# Fitting a nanobody to a thioredoxin-like protein

A surface of helices and loops poses a chemical problem when nonpolar side chains lie among charged groups and exposed backbone. A binder must displace water there while leaving buried polar groups with partners. Here the target is a thioredoxin-like fold domain-containing protein from a Thorarchaeota archaeon, and the binder is a nanobody.

Target sequence: MPGDNAFIPYHSTTSLPLPSGKVRRIHTPGGLALKPTLYLFTQDGCANCPAAKAVVNEAFEGSDVQVRTMDLREMDSDLEYILLEHQIFVASTPAIIVENNGSMKLLYSGKIPDVETIRREVREFR

Starting nanobody: QVQLVESGGGSVQAGGSLRLSCAASGRTSSIKAMAWFRQAPGKERENVAVILWSDDNAYYAESVKGRFTISRDNAKNTVYLQMNSLKPEDTAVYYCAAKTSERRISLLHDYYDYWGQGTQVTVSS

Structure prediction before any mutation:
């Protein structure tokens, strides 16, 4: 049996049971810096999605922000559950969501930010 | 089979309120979630709100959070959409939809098995 080898001195909850039976572990900085993850959700026929991809790529290429671009039809049950537990409902595309250290925020839905605005918003979400 | 019948649509001035109802009949015990969608002229159908049958948890599109409330009356197998602080951009045909599969809560309309006929909501400035 894998043991619980994570000590998290500043939080009372370190895991989230998922529909697949997996457990999402919320990593906290016990000595390691966390990198934000930026989710960009798209769908076929989404007129603004190519422009949103370009903005996100320009904003975060070469940065410590991990960008994950996903088609809505490829969203699995675990990710959907995680979003809904954070009161995030992806109702339109493009949708841009930032995640860091167990917190999530919907930044844009159906809209495209400019590069500097989204850089600042992600920097401030750290 | 599940049948869905919407009611409560109409015309209202901006700032006003409307309450939509969706009565479900047939094999309602198989329902896992119900949702409201809307479609404005020239736009794609969008998901507005979802309510889970198991625990009554509700989820909302960002454009309607704080203004719309989805709720349910178990005794009547009826779902409601309370729409407050209505804006002209809320003008659309509103559809009730039901999902009966164990598949994930879906954002896409393709995952909803049953649909009502739609009810028109018109918000004038």
């Amino acid at each position: 049996m894998p043991g619980d080898n994570a000590f998290i001195p500043y939080h009372s909850t370190t895991s989230l049971p998922l529909p697949s039976g997996k457990v999402r572990r919320i990593h906290t900085p016990g000595g390691l810096a966390l990198k934000p993850t930026l989710y960009l959700f798209t769908q076929d026929g989404c007129a603004n999605c190519p422009a949103a991809k370009a903005v996100v790529n320009e904003a975060f290429e070469g940065s410590d922000v991990q960008v994950r671009t996903m088609d809505l039809r490829e969203m699995d049950s675990d990710l959907e559950y995680i979003l809904l537990e954070h009161q995030i409902f992806v109702a339109s595309t493009p949708a841009i969501i930032v995640e860091n250290n167990g917190s999530m925020k919907l930044l844009y839905s159906g809209k495209i930010p400019d590069v500097e605005t989204i850089r600042r918003e992600v920097r401030e979400f750290r | 089979q599940v049948q869905l019948v919407e009611s409560g649509g109409g015309s209202v001035q901006a700032g006003g309120s409307l309450r939509l109802s969706c009565a479900a009949s047939g094999r309602t015990s198989s329902i896992k979630a119900m949702a409201w969608f809307r479609q404005a002229p020239g736009k794609e159908r969008e998901n507005v709100a979802v309510i889970l049958w198991s625990d009554d948890n509700a989820y909302y599109a960002e454009s309607v959070k704080g203004r719309f409330t989805i709720s349910r009356d178990n005794a009547k197998n009826t779902v409601y959409l309370q729409m407050n602080s209505l804006k002209p951009e809320d003008t659309a045909v509103y559809y009730c939809a039901a999902k009966t599969s164990e598949r994930r809560i879906s954002l896409l309309h393709d995952y909803y098995d049953y649909w009502g006929q739609g009810t028109q909501v018109t918000v004038s400035s």

Every structure and outcome here comes from computation, and none from an assay. Residues are numbered sequentially along each chain, without an antibody numbering scheme. All substitutions are in the binder, and each variant is compared with the parent sequence, the best design so far. The first parent has no reliably predicted position on the target.

## 1. Positions 59 and 104

Could Tyr59 to Arg in CDR2, with Arg104 to Thr in CDR3, boost binding? No, the prediction is weaker binding. The pair moves a positive charge between loops and removes an aromatic ring. Neither parent nor variant docks convincingly, so contacts cannot explain the result, and the parent stays.

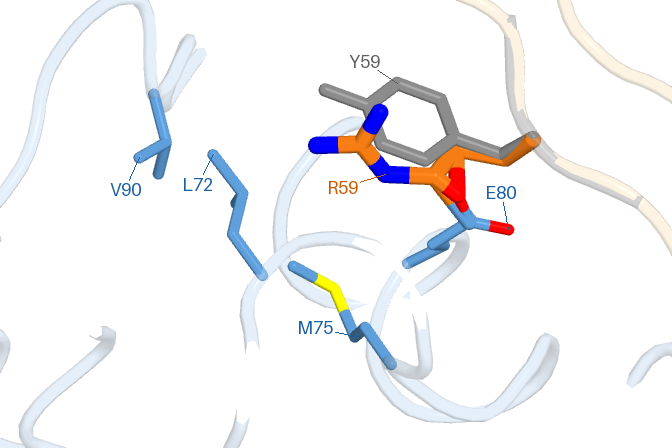
Tyr59 to Arg near target Leu72, Met75, Glu80 and Val90, with the parent overlaid on the variant's pose (old side chain gray, new one orange, target residues blue). These views use one predicted model apiece and draw its polar contacts as dashes; the discussion ignores those that don't recur across predictions.

## 2. Position 59

If we swap Tyr59 to Glu alone, does the binder hold on any differently? Yes, it is predicted to lose hold. An acid replaces the CDR2 ring, but with no dependable pose we cannot tell what the charge faces. Tyr59 remains.

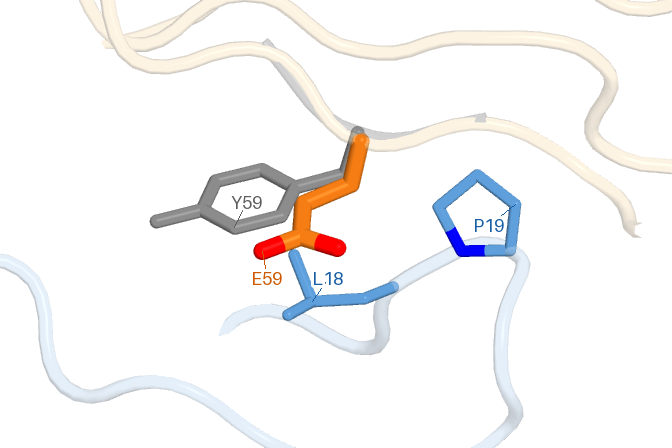
Tyr59 to Glu near target Leu18 and Pro19, with the parent overlaid.

## 3. Positions 50 and 59

Would Val50 to Ala with Tyr59 to Gly make binding worse or better? Worse, by prediction. Both substitutions strip side-chain bulk from CDR2. The placement is still uncertain, so no lost contact can be named, and both are dropped.

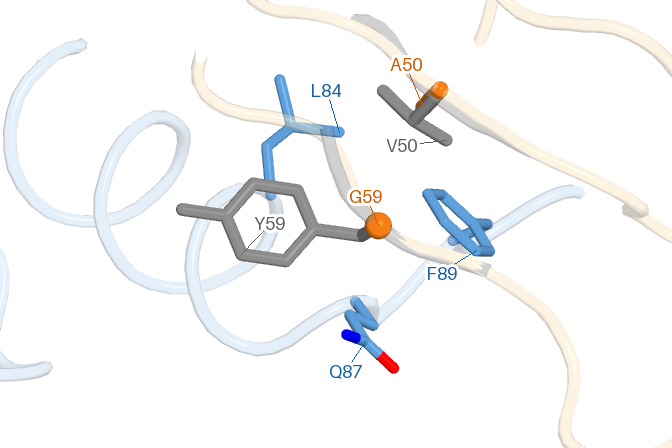
Val50 to Ala and Tyr59 to Gly near target Leu84, Gln87 and Phe89, with the parent overlaid.

## 4. Positions 104 and 108

Does Arg104 to Gly with Leu108 to Ser push affinity up or down? Down, as computed. CDR3 gives up a charge and a nonpolar side chain, and probably becomes more flexible. No credible interface appears to explain the decline, and the parent stands.

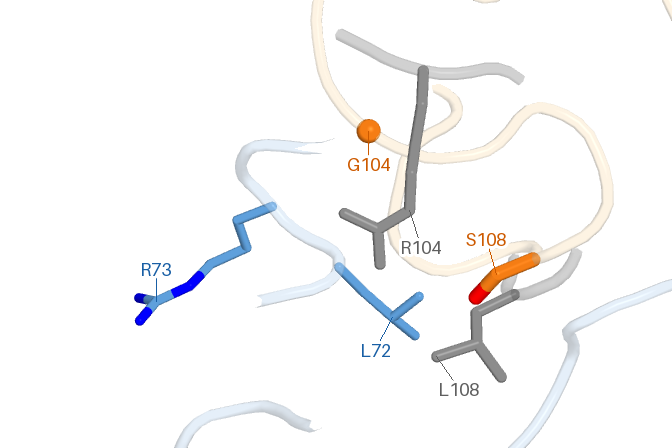
Arg104 to Gly and Leu108 to Ser near target Leu72 and Arg73, with the parent overlaid.

## 5. Positions 59 and 104

Could Tyr59 to Met with Arg104 to Tyr strengthen binding? No, it is expected to weaken it. CDR2 loses a ring while CDR3 gains one in place of a charge. The model remains too uncertain to interpret, and neither substitution is kept.

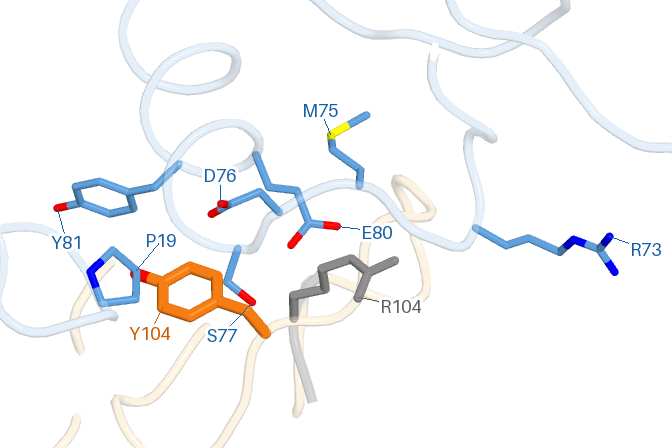
Arg104 to Tyr near target residues including Arg73, Asp76, Glu80 and Tyr81.

## 6. Positions 106 and 108

With Ser106 to Arg and Leu108 to Phe, does the binder's grip change? Yes, the modelled grip loosens. Both CDR3 side chains grow, one charged and one aromatic, yet the binder still finds no settled position that would show why. The parent is retained.

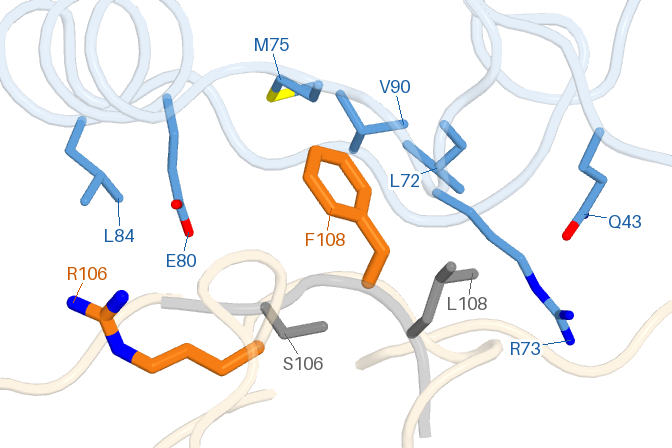
Ser106 to Arg and Leu108 to Phe near target residues including Gln43, Leu72, Arg73 and Glu80.

## 7. Position 59

Would Tyr59 to Leu make this a worse binder or a better one? Worse, in the prediction. Leucine keeps nonpolar bulk in CDR2 without the ring or hydroxyl. Like acidic glutamate, it falls short of tyrosine, though uncertain poses make this weak evidence. Tyr59 stays.

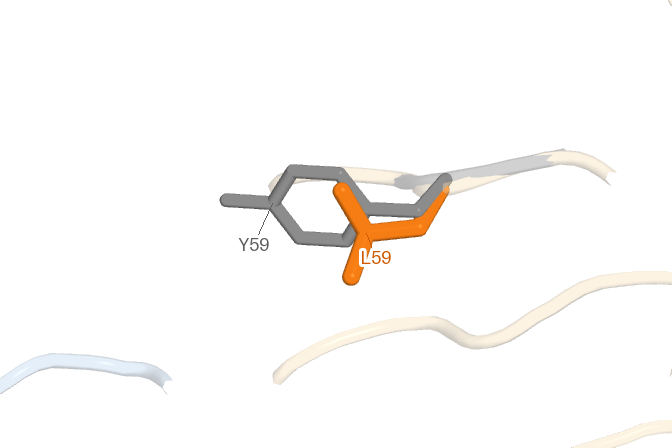
Tyr59 to Leu with the parent overlaid and no target residue close enough to draw.

## 8. Positions 107 and 108

Which way does Leu107 to Ile with Leu108 to Ala move affinity? Predicted affinity goes down. One CDR3 side chain now branches nearer the backbone and its neighbor shrinks. There are again no trustworthy contacts to read, so the starting sequence remains the parent.

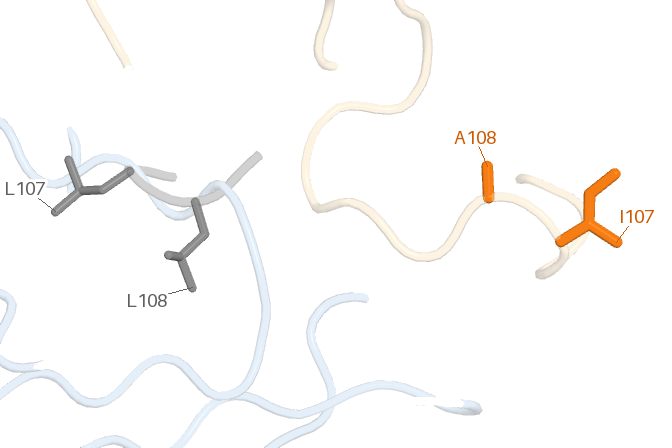
Leu107 to Ile and Leu108 to Ala, with the parent overlaid and no target residue within drawing range.

## 9. Positions 105 and 106

Could Ile105 to Asn with Ser106 to Leu boost binding? Yes, predicted binding improves, and a well-defined pose emerges. In CDR3, Asn105 hydrogen-bonds to the backbone of target Leu72. Binder Leu106 rests against target Glu80 and forms a backbone hydrogen bond with it.

The pair reverses the order of polar and nonpolar side chains, which may match this surface better: asparagine's amide can bond where isoleucine's hydrocarbon cannot. Because the substitutions arrive together, neither earns the credit alone. Both enter the new parent sequence.

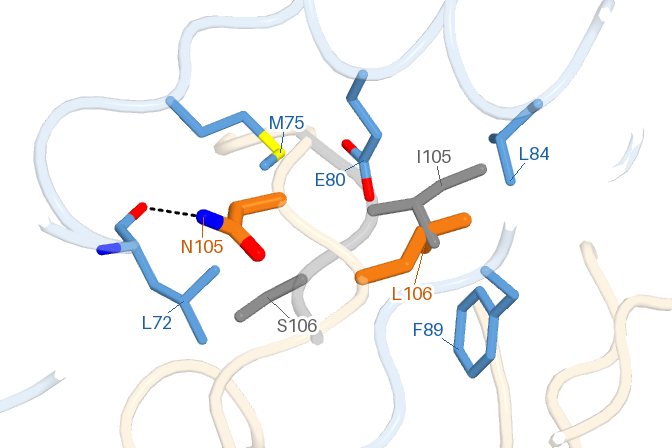
Ile105 to Asn and Ser106 to Leu near target Leu72, Met75, Glu80, Leu84 and Phe89, with the parent overlaid.

## 10. Position 106

If we swap Leu106 to Arg, does the binder hold on differently? Yes, its predicted hold is far weaker. The pose is no longer reliable, so the leucine's packing and backbone bond with target Glu80 cannot be counted on. Arginine might seem a natural partner for that acid, but a nonpolar side chain probably supports this stretch of CDR3 better. Leu106 stays.

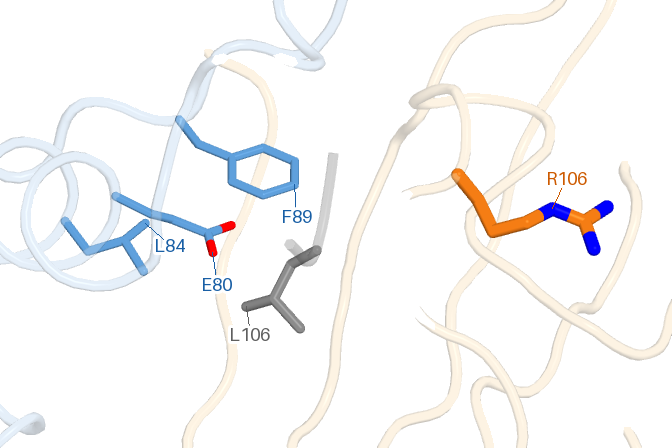
Leu106 to Arg near target Glu80, Leu84 and Phe89, with the variant overlaid on the parent's pose.

## 11. Position 107

Would Leu107 to Phe make binding worse or better? Far better, the prediction says. The CDR3 leucine touches only target loop residues Met75, Phe89 and Val90. Phenylalanine keeps these and also reaches Leu72, Glu80, Leu83 and Leu84 in the target's helices. Its broad ring appears to fill a largely nonpolar pocket that leucine only partly occupies.

Nearby, binder Asn105 gains packing against target Glu80 and binder Leu108 against target Gln43, while binder Arg104 leaves target Ser77. This variant becomes the parent sequence.

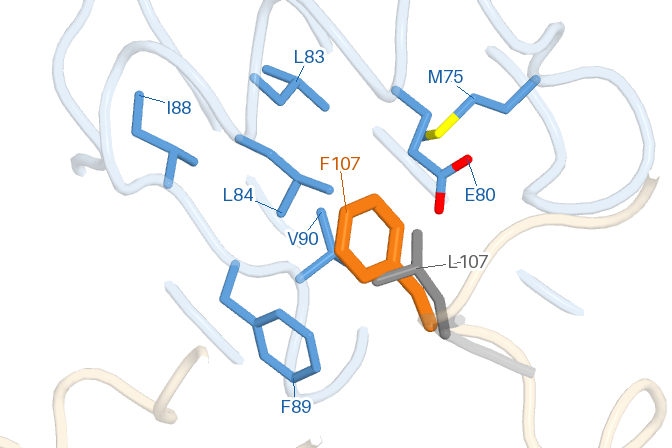
Leu107 to Phe among target Met75, Glu80, Leu83, Leu84, Ile88, Phe89 and Val90.

## 12. Positions 105 and 106

Does Asn105 to Gln with Leu106 to Met push affinity up or down? Down, according to the model. Binder Gln105 preserves the bond to the target's Leu72 backbone and the packing on Glu80, and adds Met75. Binder Met106 preserves the backbone bond to target Glu80 and adds Leu84 and Phe89.

These added contacts do not explain a decline. Longer, more flexible side chains may cost more to hold in place, but either substitution could be responsible. Both are discarded.

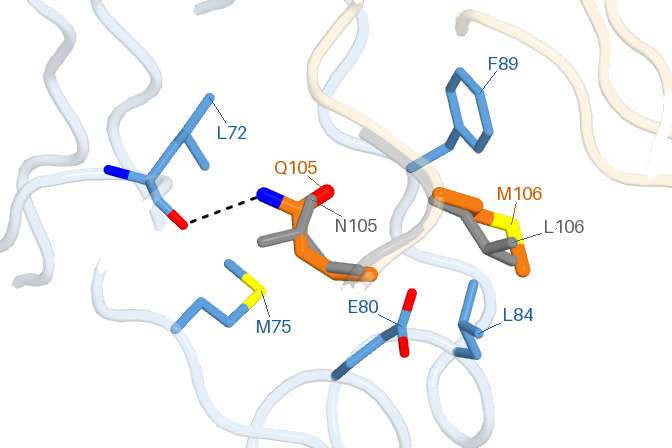
Asn105 to Gln and Leu106 to Met near target Leu72, Met75, Glu80, Leu84 and Phe89.

## 13. Position 107

Could Phe107 to Ile tighten binding? No, predicted binding falls sharply. Isoleucine still meets target Leu72, Met75, Phe89 and Val90 but misses Glu80, Leu83 and Leu84. Like leucine, it seems too small to span the pocket.

The framework suffers too: binder Glu44 loses its hydrogen bond to the target's Ala47 backbone, and binder Glu46 and Asn47 lose, respectively, packing and a backbone bond with target Ala91. Binder Arg104 returns to target Ser77, which does not make up the loss. Phe107 is kept.

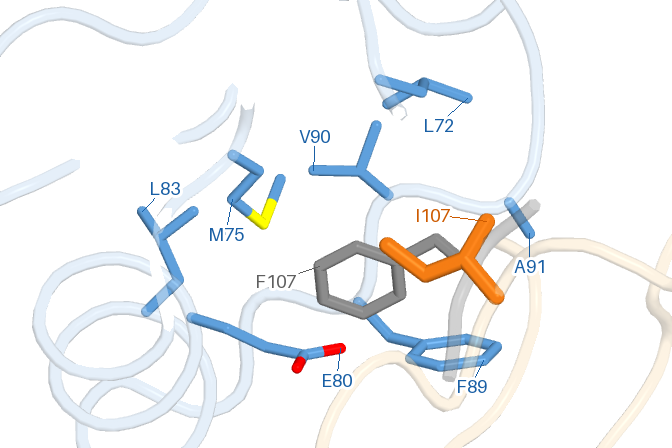
Phe107 to Ile near target Leu72, Met75, Glu80, Leu83, Phe89, Val90 and Ala91.

## 14. Positions 106 and 107

With Leu106 to Pro and Phe107 to Trp, does the grip change? Yes, it is predicted to be much weaker, and the placement becomes uncertain. Proline restricts the loop and has no backbone NH, which could upset the bond to target Glu80. Tryptophan may overfill the pocket that phenylalanine occupies. The two effects cannot be separated, and the parent stands.

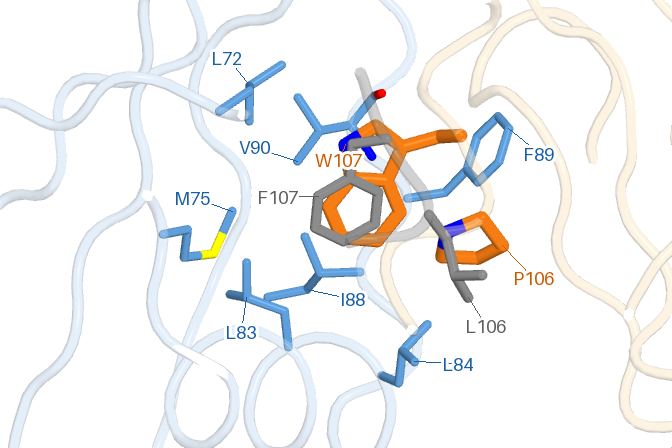
Leu106 to Pro and Phe107 to Trp near target residues including Leu72, Met75, Leu84 and Phe89.

## 15. Positions 50 and 107

Would Val50 to Phe with Phe107 to Leu make binding worse or better? Far worse, as computed, with no dependable pose. Returning to leucine gives up the ring that spans the pocket. Yet variant 9 docks well with Leu107 and differs from this one only at position 50, which implicates Phe50 in the lost pose. In the parent, CDR2's Val50 lies against target Phe89, where a ring may not fit. Neither substitution is kept.

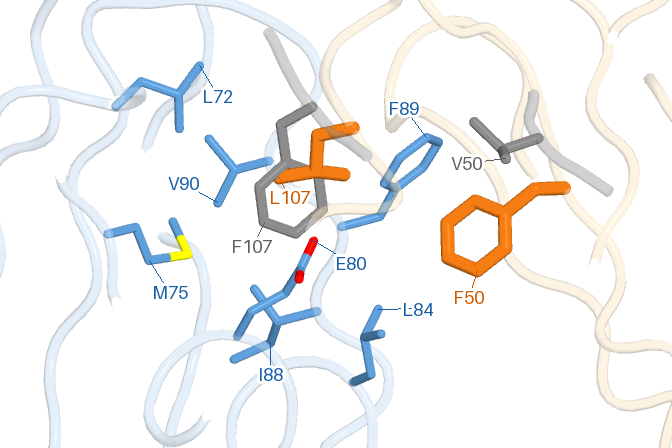
Val50 to Phe and Phe107 to Leu near target residues including Met75, Leu84, Phe89 and Val90.

## What the target wants

The best design is variant 11, carrying Ile105 to Asn, Ser106 to Leu and Leu107 to Phe. It has a confidently modelled interface and is predicted to bind far better than the start.

Final nanobody: QVQLVESGGGSVQAGGSLRLSCAASGRTSSIKAMAWFRQAPGKERENVAVILWSDDNAYYAESVKGRFTISRDNAKNTVYLQMNSLKPEDTAVYYCAAKTSERRNLFLHDYYDYWGQGTQVTVSS

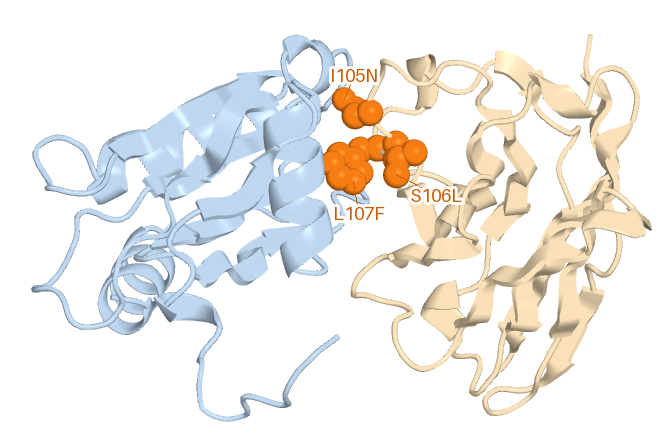
The final complex, with the target pale blue, the binder pale orange and side chains that differ from the start as orange spheres.

The predictions favor an interface centered on binder positions 105 to 108. Position 107 wants phenylalanine, bridging the target's helices and its Met75, Phe89 and Val90. Beside it, the favored pair is a short amide at 105, bonding to the target's Leu72 backbone, and leucine at 106, with its backbone bond to target Glu80. Binder Leu108 covers target Gln43, Leu72 and Arg73.

In CDR2, compact Val50 and aromatic Tyr59 meet target Phe89, and Tyr59 also meets Leu84. Framework residues Glu44, Asn47 and Lys65 bond to the target backbone at Ala47, Ala91 and Gln87, respectively, though none is varied here.

The predictions argue against smaller aliphatic side chains at 107, arginine at 106 and, probably, a ring at 50. They also disfavor Gln105 with Met106, and Pro106 with Trp107, each tested only as a pair.